User: The target is a bacterial rhodanese domain-containing protein, possibly just one domain of it. Where does this 80-residue minibinder sit on it?

Target: MYSTIDAETLKQKLDSNEKLHLVEVLAEKEFKRLHIPGAEHIQFGQIAGEAKKRFQKEDEIIVYCADTECSASPTAAKKLDDIGFTNVFDFVGGKKAWKEAGFPMEGEEA

Starting binder: DLKKYISKKDMKEIMDDLMPAIDFGEDKDKAAKILKTKYPKAGKILLKRARKKNPKYKTLEEAKNDLAEVFSEVYTEVMQ

Co-folded model of the target and the binder:
């Protein structure tokens, strides 16, 4: 079972330098355009296969996409949970909530 | 404009039905088959996008190695 996380809690985790994997699950072009600082990119269609190669089952993994209407991050979170990752979060507000909170972004349009 | 050819509702339906059972990196042949048979409209759109990357592709099966990237691109464009 995966949990959800909001922008303020995610900001606190990133500011505290906790060891975690923040993963944007949209297309690579969208990641390059605009993403949360420190994020890695794994498109949602490959998340199960790539996570098995790159992450440990106990790693803290936080996935996100564009906004609350985007299904890509809850789908990715469920897949990770289903294959045995034990510390998975979906940042449900995504890039929209992050930007609305006034937090920094990176990328070509940042 | 992809929204003229495939709706947000259609893309959400495909996401909710297909993605829980399939990883495009591990299940390439299965993904191509399901898109071709169950979602032929989306399959045609995905193939057209894949042909922009490699004009030699004639079928979804030939494009299977690019389906993850192409699906993510189409999903992102339709849902924004």
């Amino acid at each position: 079972m995966y949990s959800t996380i909001d922008a303020e809690t995610l900001k606190q985790k990133l500011d505290s330098n906790e060891k975690l994997h923040l993963v944007e699950v949209l297309a690579e072009k969208e990641f390059k355009r605009l993403h949360i600082p420190g994020a890695e990119h794994i498109q949602f269609g490959q998340i199960a296969g790539e996570a098995k190669k790159r992450f440990q089952k106990e790693d803290e993994i936080i996935v996100y996409c564009a906004d609350t209407e985007c299904s890509a991050s809850p789908t990715a979170a469920k897949k990770l949970d289903d294959i045995g990752f034990t510390n998975v979060f979906d940042f449900v507000g995504g890039k929209k909530a992050w930007k609305e909170a006034g937090f920094p972004m990176e990328g070509e349009e940042a | 404009d992809l929204k003229k050819y495939i709706s947000k509702k259609d893309m959400k339906e495909i996401m909710d039905d297909l993605m829980p059972a399939i990883d495009f990196g591990e299940d390439k042949d299965k993904a191509a088959k399901i898109l071709k048979t169950k979602y032929p409209k989306a399959g045609k759109i995905l193939l057209k996008r894949a042909r922009k990357k490699n004009p030699k592709y004639k079928t979804l099966e030939e494009a299977k190695n690019d389906l993850a990237e192409v699906f993510s691109e189409v999903y992102t464009e339709v849902m924004q």

Reply: It covers the target's Phe44 loop and nearby helices, using its own helix 1, the following loop and helix 4. All structures and outcomes here are computed predictions, not assay measurements.

User: What's the effect of E26R on binding?

Reply: Negative, and strongly so in the prediction. The binder's loop residue Glu26 lies against target Gly49 and forms a salt bridge with target Lys52. With arginine, no reliable pose emerges, plausibly because attraction becomes repulsion.

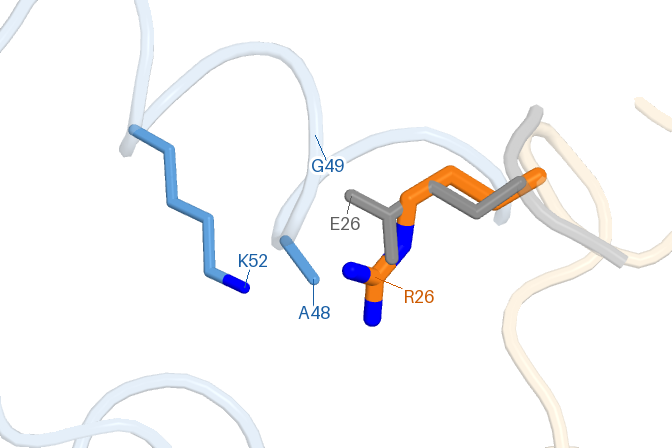
E26R is shown near target Ala48, Gly49 and Lys52, with the old side chain gray, the new one orange and target residues blue. Each close-up shows one of several predicted models, with close polar atoms joined by dashes; the text goes by what most predictions agree on, which may be fewer bonds.

User: Does E73D strengthen or weaken the complex?

Reply: Neither, as modelled. Both acids only graze target Ala27 from helix 4, so their length probably matters little. Glu73 stays.

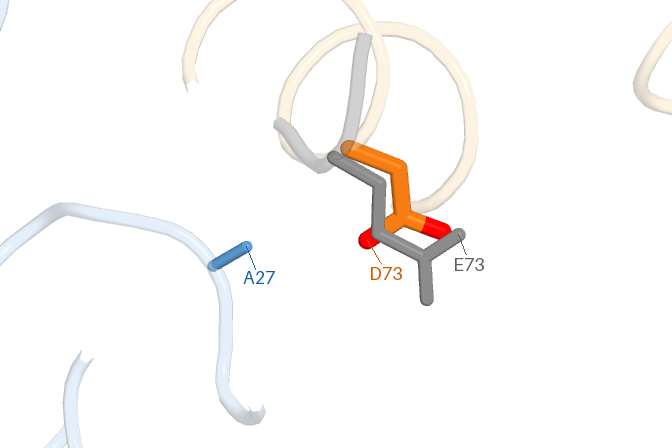
E73D is shown beside target Ala27.

User: Does F24A compromise binding?

Reply: No, predicted binding matches the start. The binder's loop residue Phe24 rests on target Gly45, their backbones hydrogen-bonded, whereas alanine meets target Ala48. The ring appears dispensable, though the mutation isn't kept.

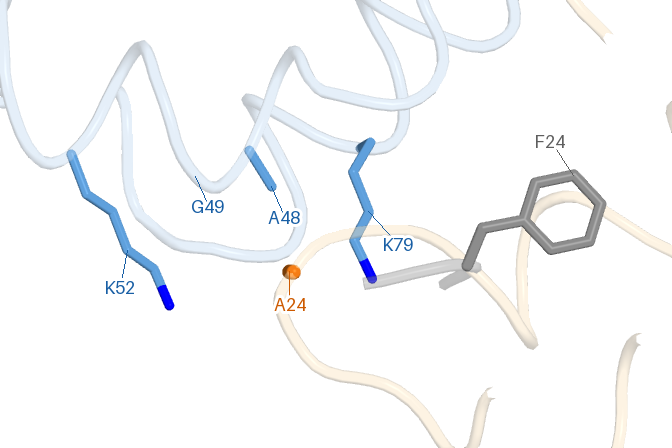
F24A is shown near target Ala48, Gly49, Lys52 and Lys79, with the old binder overlaid on the new pose.

User: Could F24Y boost affinity?

Reply: No, it is expected to stay level. Tyrosine moves to target Gly49. Elsewhere the binder gains contact with target Glu69 but loses bonds to target Lys52 and Lys79, perhaps an even trade. Phe24 stays.

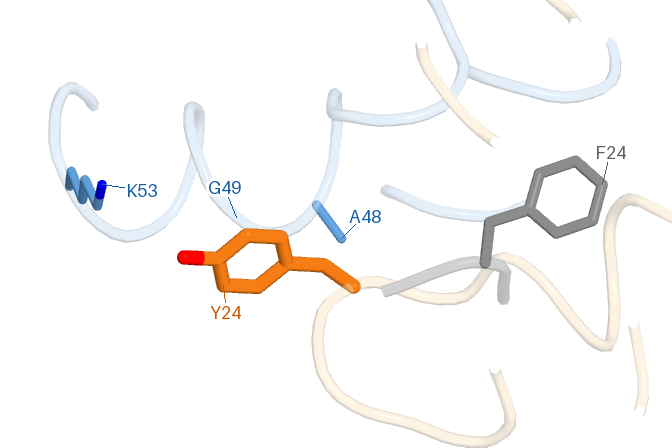
F24Y is shown near target Ala48, Gly49 and Lys53, with the old binder overlaid on the new pose.

User: With Y75E, does the binder become less sticky?

Reply: Yes, far less, by prediction. Tyr75 on helix 4 packs against target Phe44 and hydrogen-bonds to the backbone of target Ser71. Glutamate leaves no dependable pose, probably because a charge cannot replace that aromatic packing.

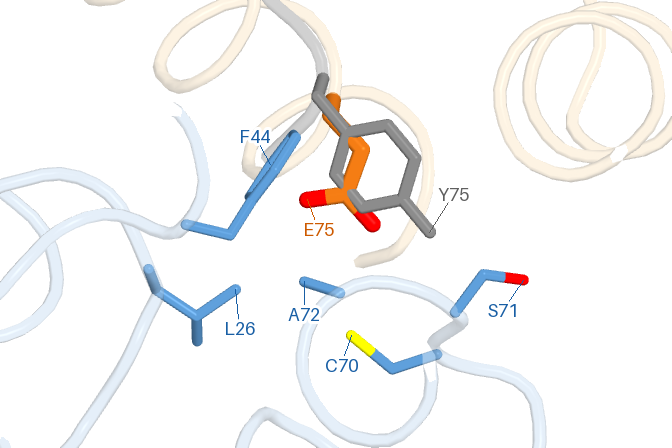
Y75E is shown among target Leu26, Phe44, Cys70, Ser71 and Ala72.

User: Thinking about Q80Y. Worth it?

Reply: Probably, yes: a gain in binding is predicted. The binder's terminal Gln80 hydrogen-bonds to target Glu30. Tyrosine instead lies against target Ala66, Asp67 and Cys70, hydrogen-bonding to Asp67 and the Cys70 backbone. A broad ring with a polar tip seems to suit that loop. This becomes the best design so far.

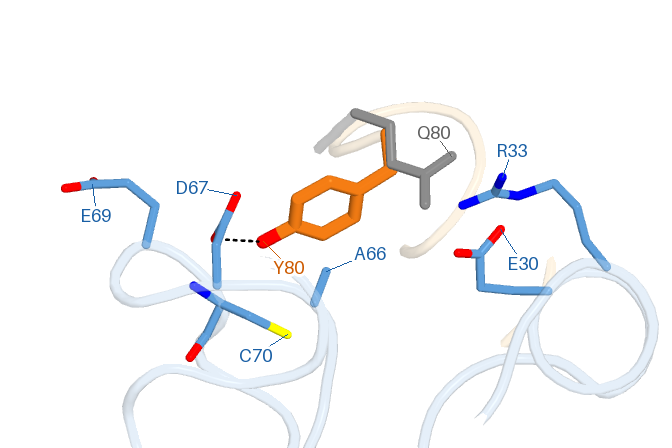
Q80Y is shown with target Glu30, Arg33, Ala66, Asp67, Glu69 and Cys70.

User: On that background, what's the effect of A68H?

Reply: Negative, as computed. Ala68 on helix 4 sits against target Gly45 and Gln46. Histidine keeps both contacts and adds a hydrogen bond to Gln46, so its own contacts don't explain the decline.

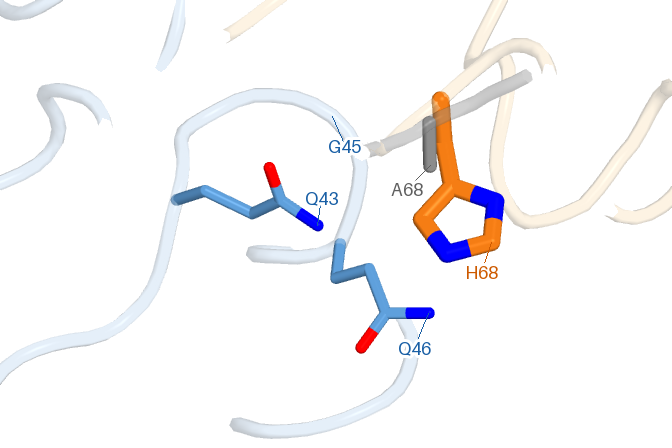
A68H is shown beside target Gln43, Gly45 and Gln46.

User: Does F24M strengthen or weaken the complex?

Reply: It is predicted to do neither. The binder's Phe24 now only brushes target Gly45, and methionine just skims target Lys79. This step again suggests a tolerant position, and isn't carried forward.

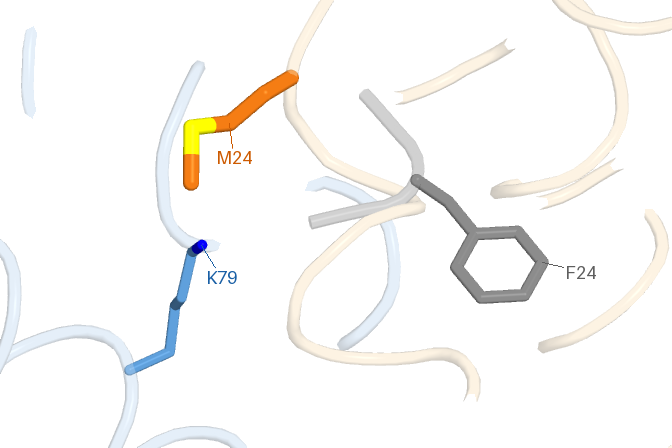
F24M is shown near target Lys79, with the old binder overlaid on the new pose.

User: Does T76V compromise binding relative to the best design so far?

Reply: No, it's a predicted improvement. Thr76 on helix 4 touches target Ala27 and Glu30, hydrogen-bonding to the Ala27 backbone. Valine, similarly shaped but nonpolar, keeps only the Glu30 contact. Meanwhile binder Ile22 regains a backbone bond to target Lys79, and binder Ser72 settles against target Ala27, so the benefit may be indirect. T76V joins Q80Y.

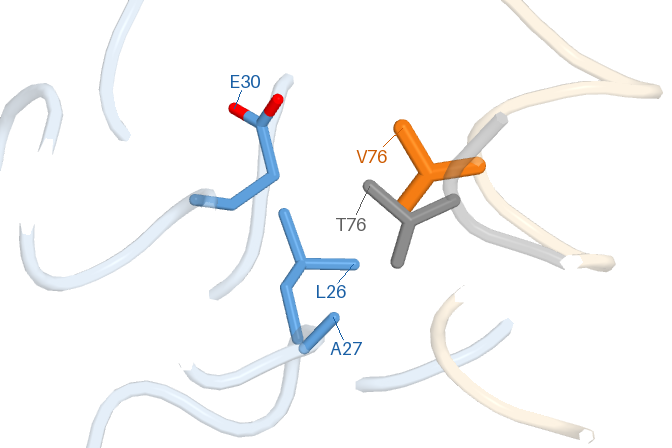
T76V is shown with target Leu26, Ala27 and Glu30.

User: Could Y80E boost affinity?

Reply: No, it is expected to reduce it. The binder's Tyr80 packs against target Ala66 and Asp67 and hydrogen-bonds to the latter. Glutamate gives that up and puts a negative charge near Asp67, which probably repels it.

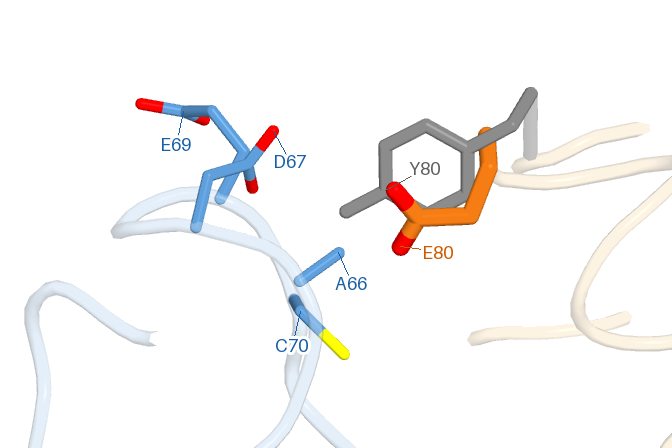
Y80E is shown with target Ala66, Asp67, Glu69 and Cys70.

User: Does I22Q make the binder less sticky?

Reply: Yes, much less, as modelled. The backbone bond from binder loop residue Ile22 to target Lys79 fades to a glancing contact, and binder Met19 loses its bond to that lysine too. Isoleucine's hydrophobic side chain may help hold the loop in shape.

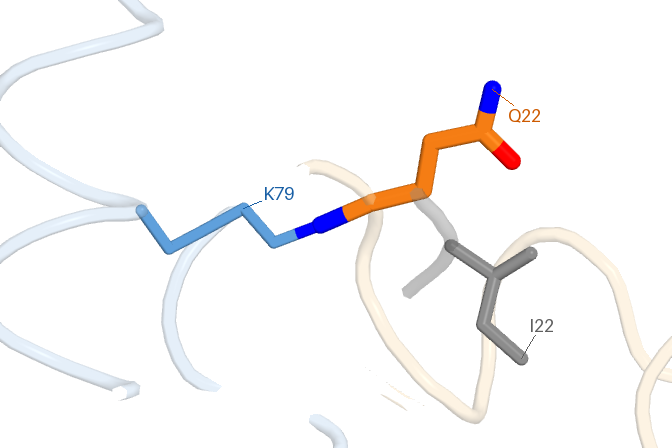
I22Q is shown beside target Lys79.

User: Is S72F worth trying?

Reply: Probably not; binding is predicted to fall sharply. Ser72 on helix 4 fits against target Ala27 and Gln43, hydrogen-bonding to Gln43. With phenylalanine the binder cannot be placed confidently, suggesting there is no room for a ring.

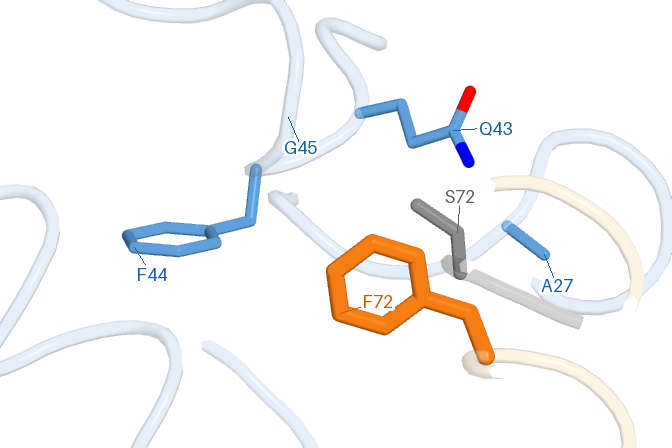
S72F is shown among target Ala27, Gln43, Phe44 and Gly45.

User: What's the effect of Y80R?

Reply: Negative, with a large predicted loss. Arginine gives up tyrosine's hold on target Ala66 and Asp67 and finds no lasting partner, despite the acid nearby. Both charged replacements fare poorly, so the ring's fit probably matters more than charge.

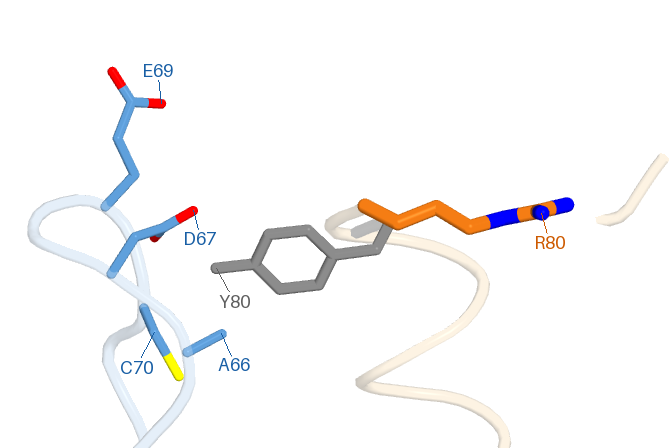
Y80R is shown with target Ala66, Asp67, Glu69 and Cys70.

User: Does D23Q strengthen or weaken the complex?

Reply: It greatly weakens the modelled complex. The binder's loop residue Asp23 hydrogen-bonds to the backbone of target Ala48 and Gly49, at the start of a helix, where exposed amide groups welcome a short, negative side chain. Glutamine, longer and neutral, rests on target Lys79 instead, apparently leaving that helix uncapped.

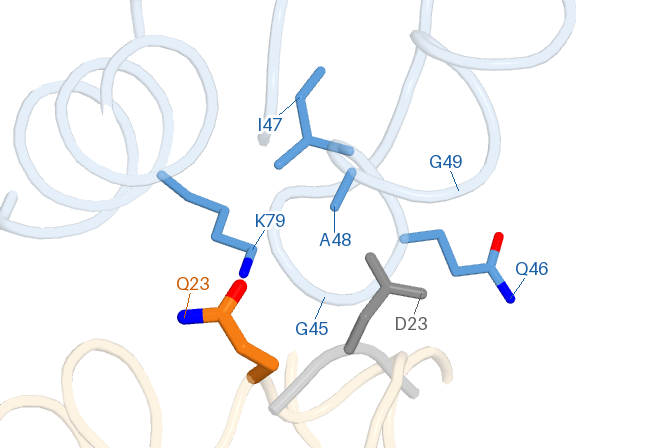
D23Q is shown with target Gly45 through Gly49 and Lys79.

User: Does P20G compromise binding?

Reply: Yes, severely, in the prediction. Pro20 in helix 1 hardly reaches target Lys79, and glycine makes no stable contact. However, binder Asp23 loses its bond to target Ala48. Swapping rigid proline for flexible glycine may loosen the adjoining loop.

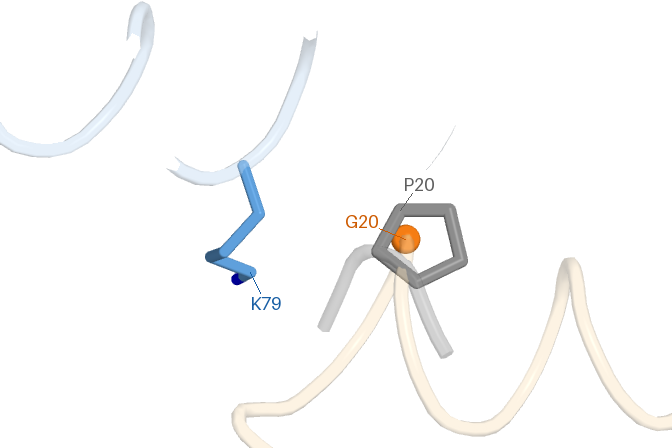
P20G is shown near target Lys79.

User: Could E26R boost affinity now that Q80Y+T76V is in place?

Reply: No, a steep drop is predicted. The salt bridge to target Lys52 disappears, arginine finds no steady partner and the binder shifts position. As in the first step, the target's lysine seems to call for an acid.

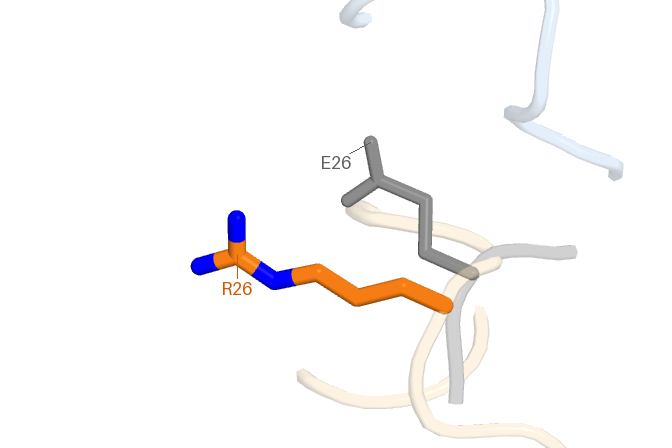
E26R is shown with the old binder overlaid on the new pose and no target residue close enough to draw.

User: With I14L, does the binder become less sticky?

Reply: No, it is predicted to become stickier, and the mutation is kept. Neither side chain at this helix 1 position steadily touches the target, so direct contacts don't explain the gain. Elsewhere, binder Asp23 adds a hydrogen bond to the backbone of target Ile47 and a salt bridge to target Lys79, perhaps through repacking within the binder.

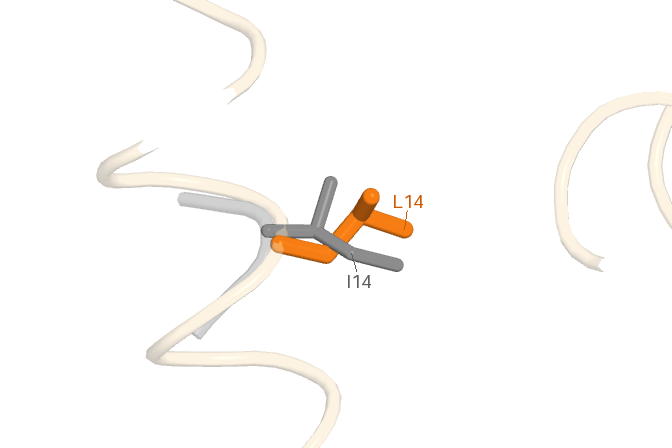
I14L is shown with no target residue close enough to draw.

User: Which design comes out best overall?

Reply: The one carrying I14L+T76V+Q80Y. It is predicted to bind far better than the start, with a confidently modelled interface.

Final binder: DLKKYISKKDMKELMDDLMPAIDFGEDKDKAAKILKTKYPKAGKILLKRARKKNPKYKTLEEAKNDLAEVFSEVYVEVMY

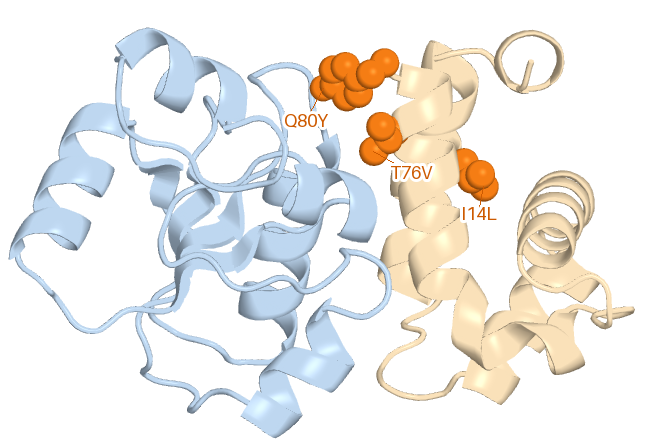
The whole final complex is shown with the target pale blue, the binder pale orange and side chains that differ from the start as orange spheres.

User: So what does this target want from a binder?

Reply: The predictions favor a hydrophobic cluster around target Phe44, supplied by binder Met15, Met19, Phe71 and Tyr75, although only Tyr75 is probed by mutation. Beside it they favor two binder acids: Asp23 to cap the helix starting at target Ile47, and Glu26 to pair with target Lys52.

Along the binder's helix 4, they favor small residues at 68 and 72 and valine at 76, followed by a terminal tyrosine against target Ala66 and Asp67. Binder Leu14, Pro20 and Ile22 seem to help by shaping the binder, while positions 24 and 73 tolerate the replacements tried.

For predicted binding, the binder changes to avoid are a positive charge at 26, glutamine at 22 or 23, glycine at 20, bulky rings at 68 or 72, and charged replacements for the tyrosines at 75 and 80.